# Fitting a nanobody to a rhodanese-like protein

A methionine reaches out from a helix, offering a flexible, oily side chain for a binder to lean on. It belongs to our target, a rhodanese-like domain-containing protein from a Chloroflexota bacterium, and the binder is a 124-residue nanobody. Every structure and binding outcome here is computed rather than measured.

Target sequence: MIQEVDLQRAKELIGEGIPIVDVREQRDYDSAHVPGAVHIPLNDILMDTSILPEGDILFVCNVGVTSRVASEMALAAGRANVYNMSDGTKGWVAEGNPVDSA

Starting nanobody: DVQLVESGGGLVHPGGSLRLSCAASGRTFDIAIMGWFRQAPGKDREFVAAIILRFGSTYYADSVQGRFTISRDNDKNSVYLQMNSLKPEDTAVYYCAAQERGSDGFGTKDVKYWGRGTQVTVSS

Structure prediction before any mutation:
Amino acid sequence: MIQEVDLQRAKELIGEGIPIVDVREQRDYDSAHVPGAVHIPLNDILMDTSILPEGDILFVCNVGVTSRVASEMALAAGRANVYNMSDGTKGWVAEGNPVDSA
Amino acid sequence: DVQLVESGGGLVHPGGSLRLSCAASGRTFDIAIMGWFRQAPGKDREFVAAIILRFGSTYYADSVQGRFTISRDNDKNSVYLQMNSLKPEDTAVYYCAAQERGSDGFGTKDVKYWGRGTQVTVSS
């Protein structure tokens, strides 16, 4: 199941310790990303889903579109539950939340 | 077992178009991903395009993005590759591929089912 989550629900999940996977290109990740997010580009996930963290995952991209594709791939590979941050990193930043950078 | 049969290959001039078809038959219930790979002489088989059947989402290799379109026909267990703006470097044997639900991806080492291939030649 893919659960589309808004920023408030995403923060609750992050506070509970869910692994966060940022599926954007390296440049976007380096510029600004949700704190604690690991970078695994969508292409790498398509080719090999075993590189994803174990358990449930919160996928993040810029606006929730590319991370939705990553969520679909994880389900196709047999994950039971995944979360897609529908507002993306752009929504996260627009709400004034903190970011990390490389 | 799943059988994949490709059709639609041929010879075209640069800038031309071709449409490949792949019909899946047999135990298709558990197939989660279908797509296309290609292999030019003396090179490794490389990914071209995929479609995630449950959701309809598509993904493309950078070299074909914007020129090729993968699609499906749910009623016929078929996928298609519309190839536009063809270039000589697109010359290859094109293989239909299918992967079961629960497998670890659509990399060449992980794909379970392959078609026989169909030749596409782009020549001036």

Numbering runs sequentially along each chain, without an antibody scheme. Our methionine is Met73. The nanobody's binding loops CDR1 and CDR2 both touch it, while CDR3 forms backbone hydrogen bonds with the target. Every change is made to the nanobody, starting from the running best.

## 1. S57R

Ser57 in CDR2 hydrogen-bonds to the target's Glu72. Would you keep an arginine here or drop it?

Drop it; predicted binding suffers badly. No reliable pose emerges. Although arginine complements glutamate's charge, it is probably too long for a spot where serine already reaches.

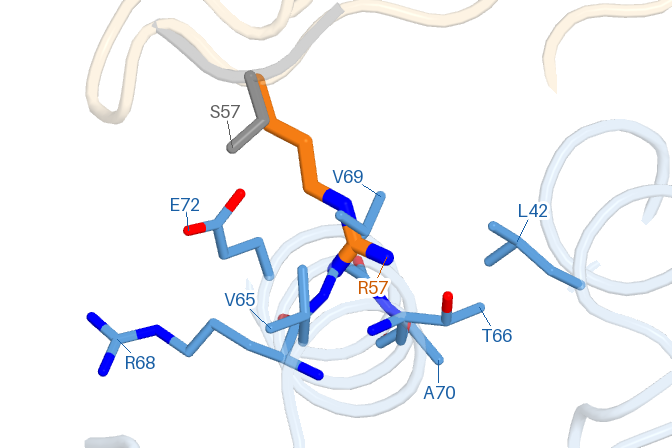
S57R laid onto the earlier pose, with the old side chain gray, the new one orange, and target residues including Val69 and Glu72 blue. Here and below, any dashes link polar atoms that lie close in one sampled model; the discussion ignores those that don't recur across predictions.

## 2. G107F

Gly107 in CDR3 bonds backbone to backbone with the target's Met47. Would passing over G107F mean missing a better binder?

No, predicted binding declines steeply. The nanobody's placement becomes uncertain, perhaps because a ring crowds the closely paired backbones.

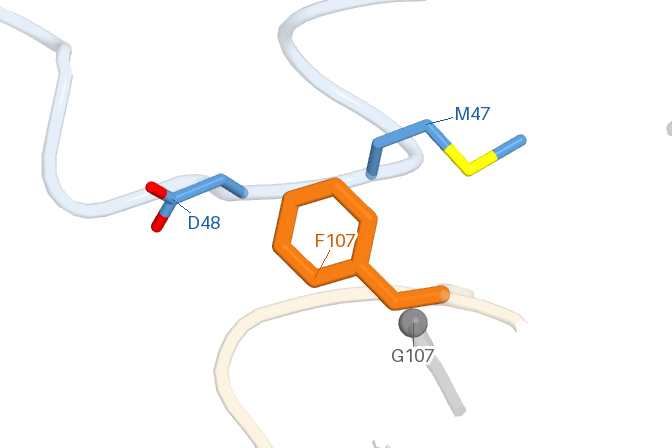
G107F beside the target's Met47 and Asp48.

## 3. D104E

Asp104 in CDR3 shares a backbone hydrogen bond with the target's Thr49 and rests against Ser50. How does the longer glutamate compare with the running best?

It matches it closely in predicted affinity, so aspartate stays. Glu104 adds hydrogen bonding to Thr49, but leaves Ser50 and brings its negative charge near the target's Asp48. These effects may cancel.

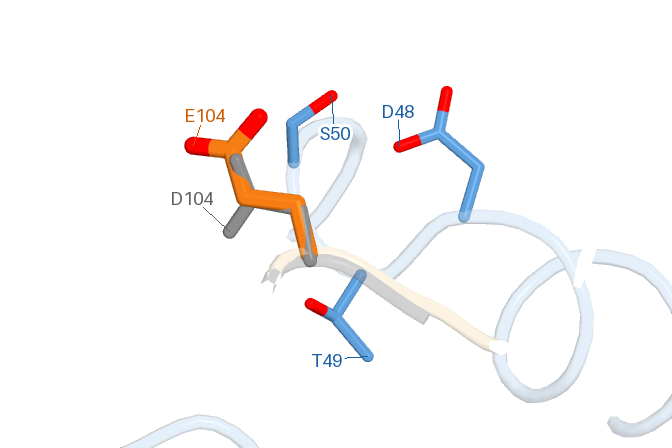
D104E with the target's Asp48, Thr49 and Ser50.

## 4. G102L

The backbone of Gly102 in CDR3 bonds to that of the target's Ala76. Does leucine give the target a stronger partner?

No, a much weaker one is predicted, with no dependable pose. A bulky side chain plausibly keeps the loop from approaching the end of this helix.

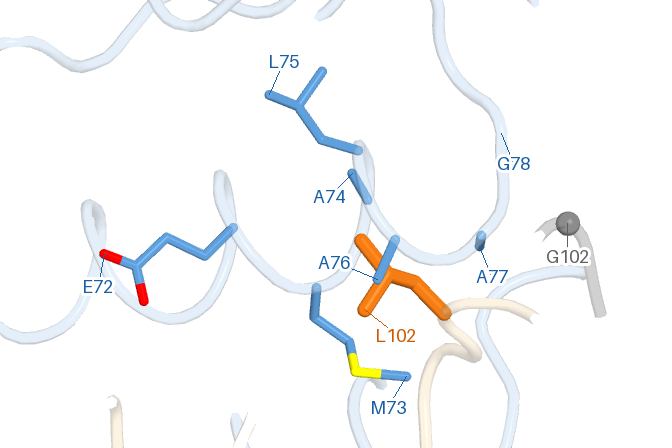
G102L laid onto the earlier pose, near the target's Ala76 and Ala77.

## 5. G102S

Now the same glycine, bonded to the target's Ala76, becomes serine. What does that do to the interaction?

Nothing notable; the predicted interaction holds, and glycine stays. The backbone bond moves to the target's Ala77, while the binder's Ala32 meets Ala76 and its Ser103 bonds to Thr49. The loop seems able to adjust around a small side chain.

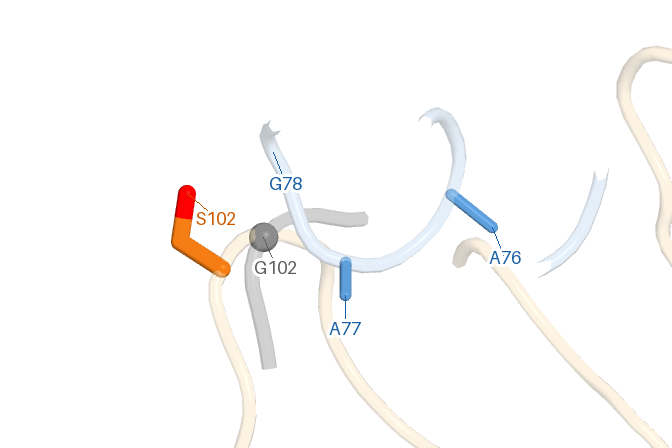
G102S with the target's Ala76, Ala77 and Gly78.

## 6. G105F

Gly105 in CDR3 only grazes the target's Leu46, Met47, Thr49 and Met73. Would you keep a phenylalanine among these mostly oily neighbours?

Drop it; computed binding suffers greatly, and no convincing complex forms. Light contact need not mean spare room, and the loop may also depend on glycine's flexibility.

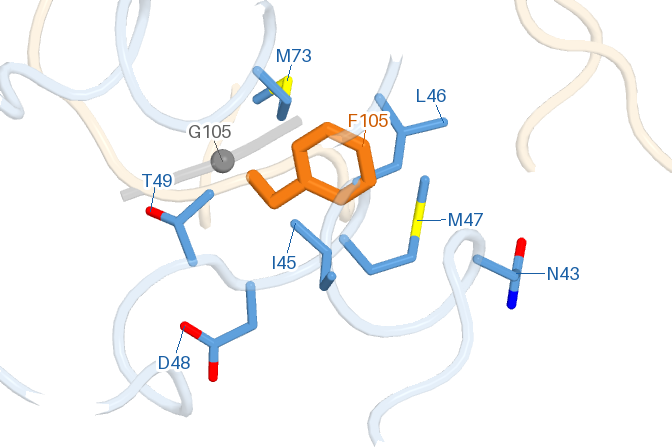
G105F laid onto the earlier pose, among the target's Leu46, Met47, Thr49 and Met73.

## 7. I52V

Ile52 in CDR2 lies against the target's Glu72 and Met73. If we skip valine, one carbon smaller, do we miss a better binder?

No, predicted binding falls sharply. Without a trustworthy pose, we can only infer that the missing carbon helps seat CDR2 on the helix.

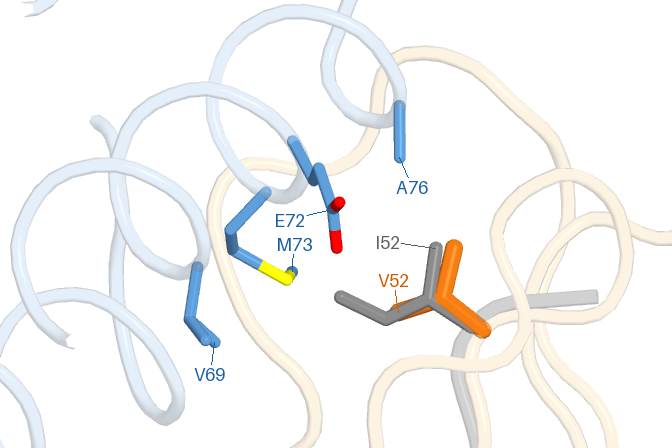
I52V laid onto the earlier pose, facing the target's Glu72 and Met73.

## 8. I52T

Threonine now replaces that isoleucine against the target's Glu72 and Met73. How does its affinity compare with the running best?

It falls far short in the prediction, and its pose is unresolved. Being shorter and more polar, threonine probably covers the methionine poorly.

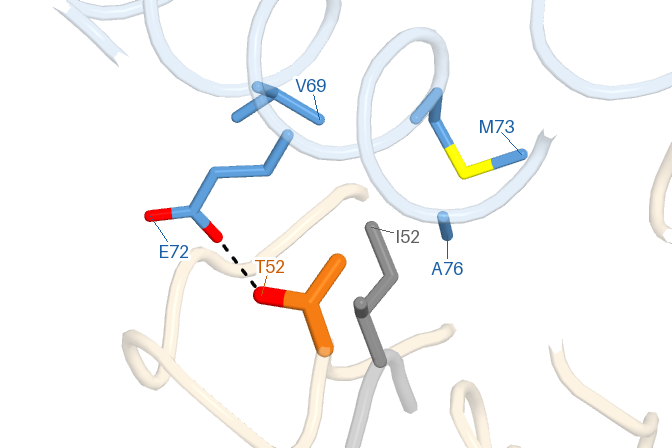
I52T with the target's Val69, Glu72, Met73 and Ala76.

## 9. G105L

Return to Gly105, which brushes the target around Leu46 and Met73. Does leucine make a stronger partner?

No, the modelled partner is far weaker and has no clear placement. Leucine fares like phenylalanine, suggesting that the trouble is bulk or lost flexibility, whatever the side chain's shape.

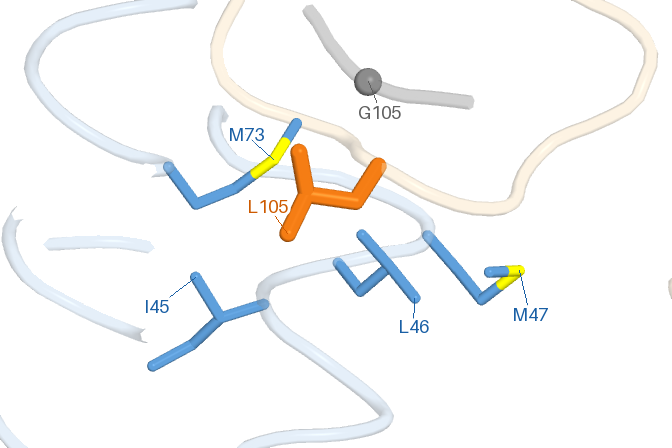
G105L laid onto the earlier pose, near the target's Leu46, Met47 and Met73.

## 10. G102I

Isoleucine, branched close to its backbone, replaces Gly102 at the bond to the target's Ala76. What happens to the interaction?

It is predicted to loosen greatly, leaving no reliable contacts to inspect. With serine tolerated and leucine also costly, size is the likely limit.

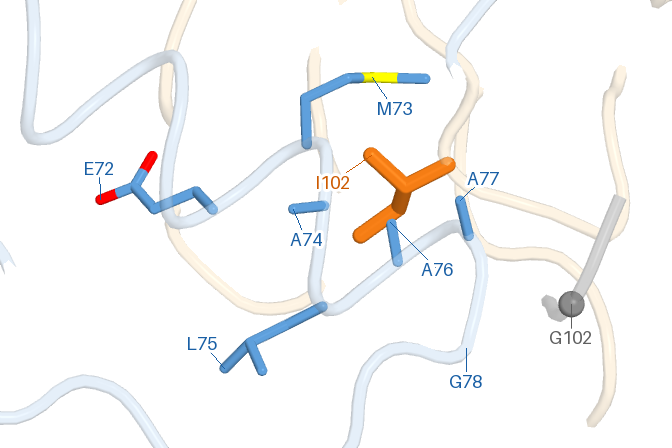
G102I laid onto the earlier pose, beside the target's Ala76 and Ala77.

## 11. F106Y

Phe106 in CDR3 pairs its backbone with the target's Leu46. Tyrosine adds just a hydroxyl. Keep it or drop it?

Drop it; expected binding suffers severely. The pose is too uncertain to show why, though the hydroxyl may land in oily surroundings without a bonding partner.

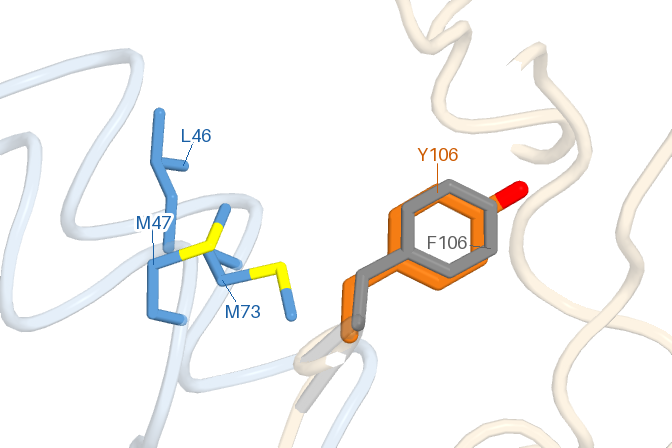
F106Y with the target's Leu46, Met47 and Met73.

## 12. I33V

Ile33 in CDR1 presses on the target's Met73. Would leaving out the smaller valine mean missing a better binder?

Yes, it is predicted to bind far better, and I33V joins the running best. Val33 still touches Met73, so the contacts do not explain the gain. Perhaps the trim relieves crowding.

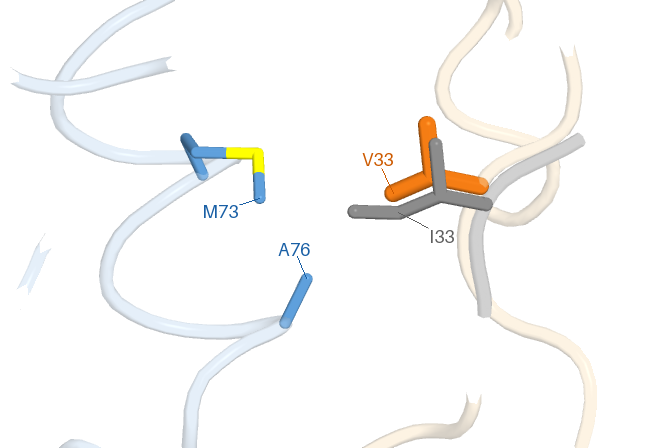
I33V beside the target's Met73 and Ala76.

## 13. D104K

In this running best, Asp104 holds the target's Thr49 through backbone hydrogen bonds. How does lysine, with the opposite charge, compare?

It outperforms the running best in predicted affinity and is carried forward. The Thr49 bonds persist. Since glutamate made little difference earlier, the benefit may come from a positive charge near the target's Asp48, although Lys104 forms no salt bridge.

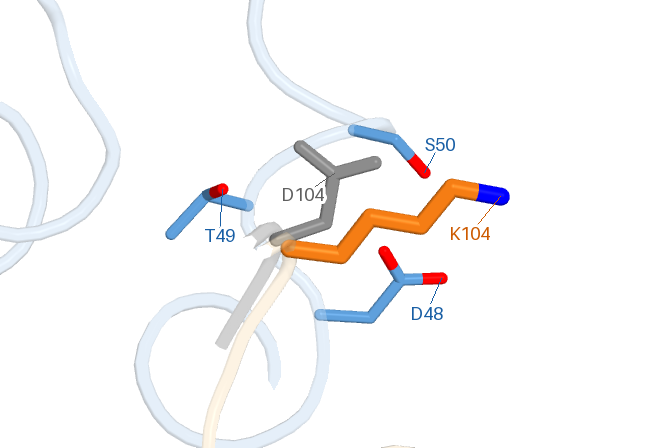
D104K with the target's Asp48, Thr49 and Ser50.

## 14. D110Y

Asp110 in CDR3 scarcely reaches the target's Met47. Does tyrosine give the target a stronger partner?

Yes, a stronger one is predicted, and the change is kept. Tyr110 rests on the target's Asp48 and hydrogen-bonds to it, while the binder's Lys109 gains a salt bridge there. Exchanging an acid for a long hydrogen-bond donor probably suits this negative patch.

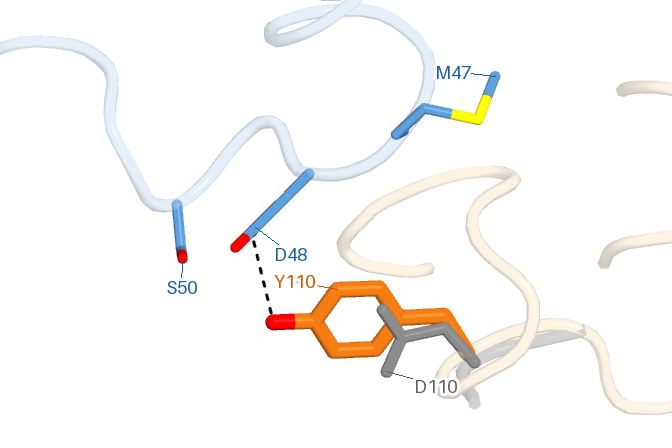
D110Y near the target's Met47, Asp48 and Ser50.

## 15. G107L

Gly107 still bonds to the backbone of the target's Met47. What does leucine do to the interaction?

It loosens the computed interaction greatly. Leu107 keeps the bond and touches Met47 and Asp48, and the binder's Tyr59 and Phe106 gain contacts too. But its Val33 leaves Met73 and its Lys109 loses the salt bridge. Bulk here, whether leucine or phenylalanine, seems to unseat the nanobody.

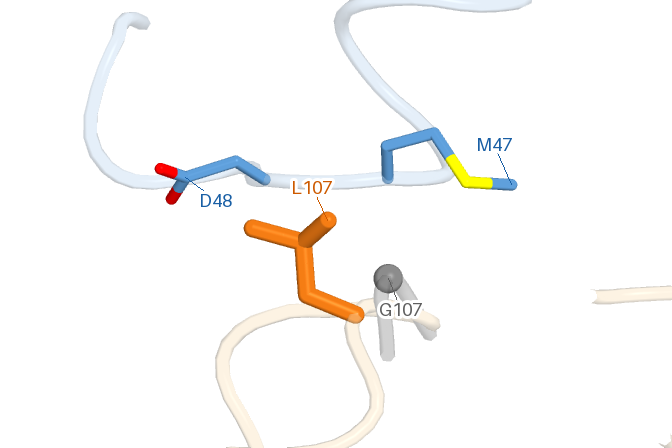
G107L beside the target's Met47 and Asp48.

## 16. K109R

Lys109 in CDR3 forms that salt bridge with the target's Asp48. Would you keep arginine, which is also positive?

Either way; predicted binding hardly shifts, and lysine stays. Arg109 only skims Asp48, suggesting that nearby positive charge is enough or that the bridge contributes little.

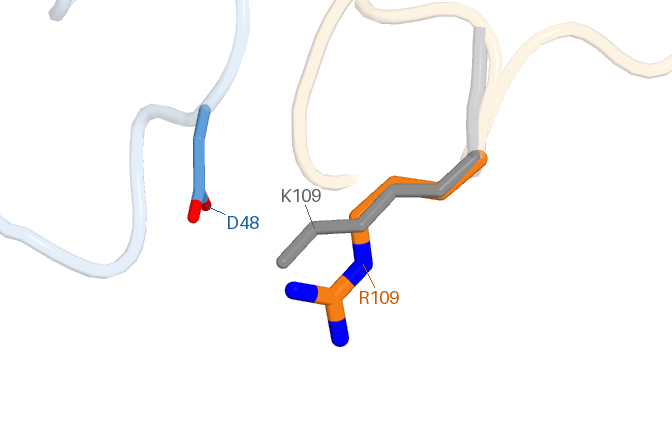
K109R with the target's Asp48.

## 17. I52V

Ile52 still meets the target's Glu72 and Met73, but the running best has changed since trial 7. Would dropping valine now mean missing a better binder?

No, predicted binding declines again, though less steeply. Val52 keeps Met73 and loses Glu72, which supports the idea that isoleucine's reach matters.

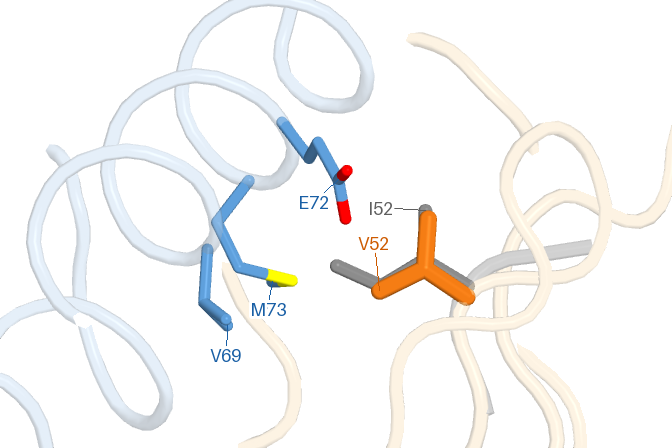
I52V with the target's Val69, Glu72 and Met73.

## 18. S57P

Ser57 offers its hydrogen bond to the target's Glu72. How does proline compare with the running best?

Its predicted affinity falls far short. Pro57 touches Glu72 without bonding, and the binder's Phe55 leaves Ile2 and Glu72. Its Arg54 gains a salt bridge to Glu72 and contact with Leu75, but nears the target's positive Arg68. Proline probably distorts CDR2 as well as removing a donor.

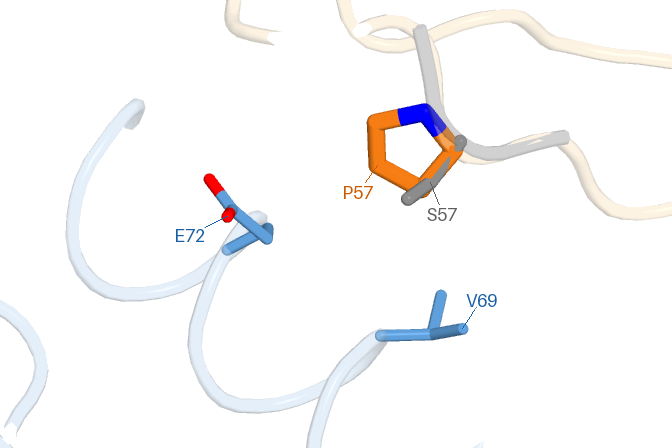
S57P beside the target's Val69 and Glu72.

## What does this target want?

The best design overall is I33V + D104K + D110Y, predicted to bind far better than the start, with a confidently modelled interface.

Final nanobody: DVQLVESGGGLVHPGGSLRLSCAASGRTFDIAVMGWFRQAPGKDREFVAAIILRFGSTYYADSVQGRFTISRDNDKNSVYLQMNSLKPEDTAVYYCAAQERGSKGFGTKYVKYWGRGTQVTVSS

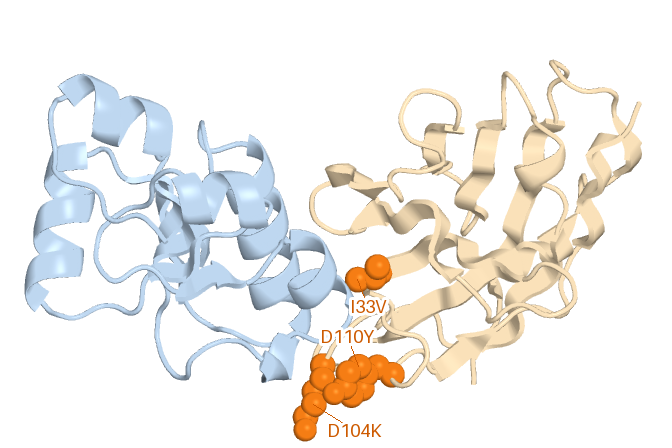
The whole final complex, with the target pale blue, the binder pale orange, and the side chains changed by I33V + D104K + D110Y as orange spheres.

Around the target's Met73, the predictions favor precisely sized hydrophobic side chains: valine at binder position 33 and isoleucine at 52. The same trim helps at one and hurts at the other. At the target's Glu72, they favor the small donor Ser57 over arginine or proline. The binder's Phe47, Phe55 and Tyr59 supply aromatic packing, though none was varied.

Near the target's Asp48, they favor exchanging the binder's acids for lysine at 104 and tyrosine at 110, with either lysine or arginine at 109.

Along the target's Leu46, Met47, Thr49 and Ala76, they favor a CDR3 that can bring its backbone close. That means glycine or serine at 102, glycine at 105 and 107, and phenylalanine rather than tyrosine at 106. Avoid bulky replacements for these glycines, however inviting the oily surface nearby looks.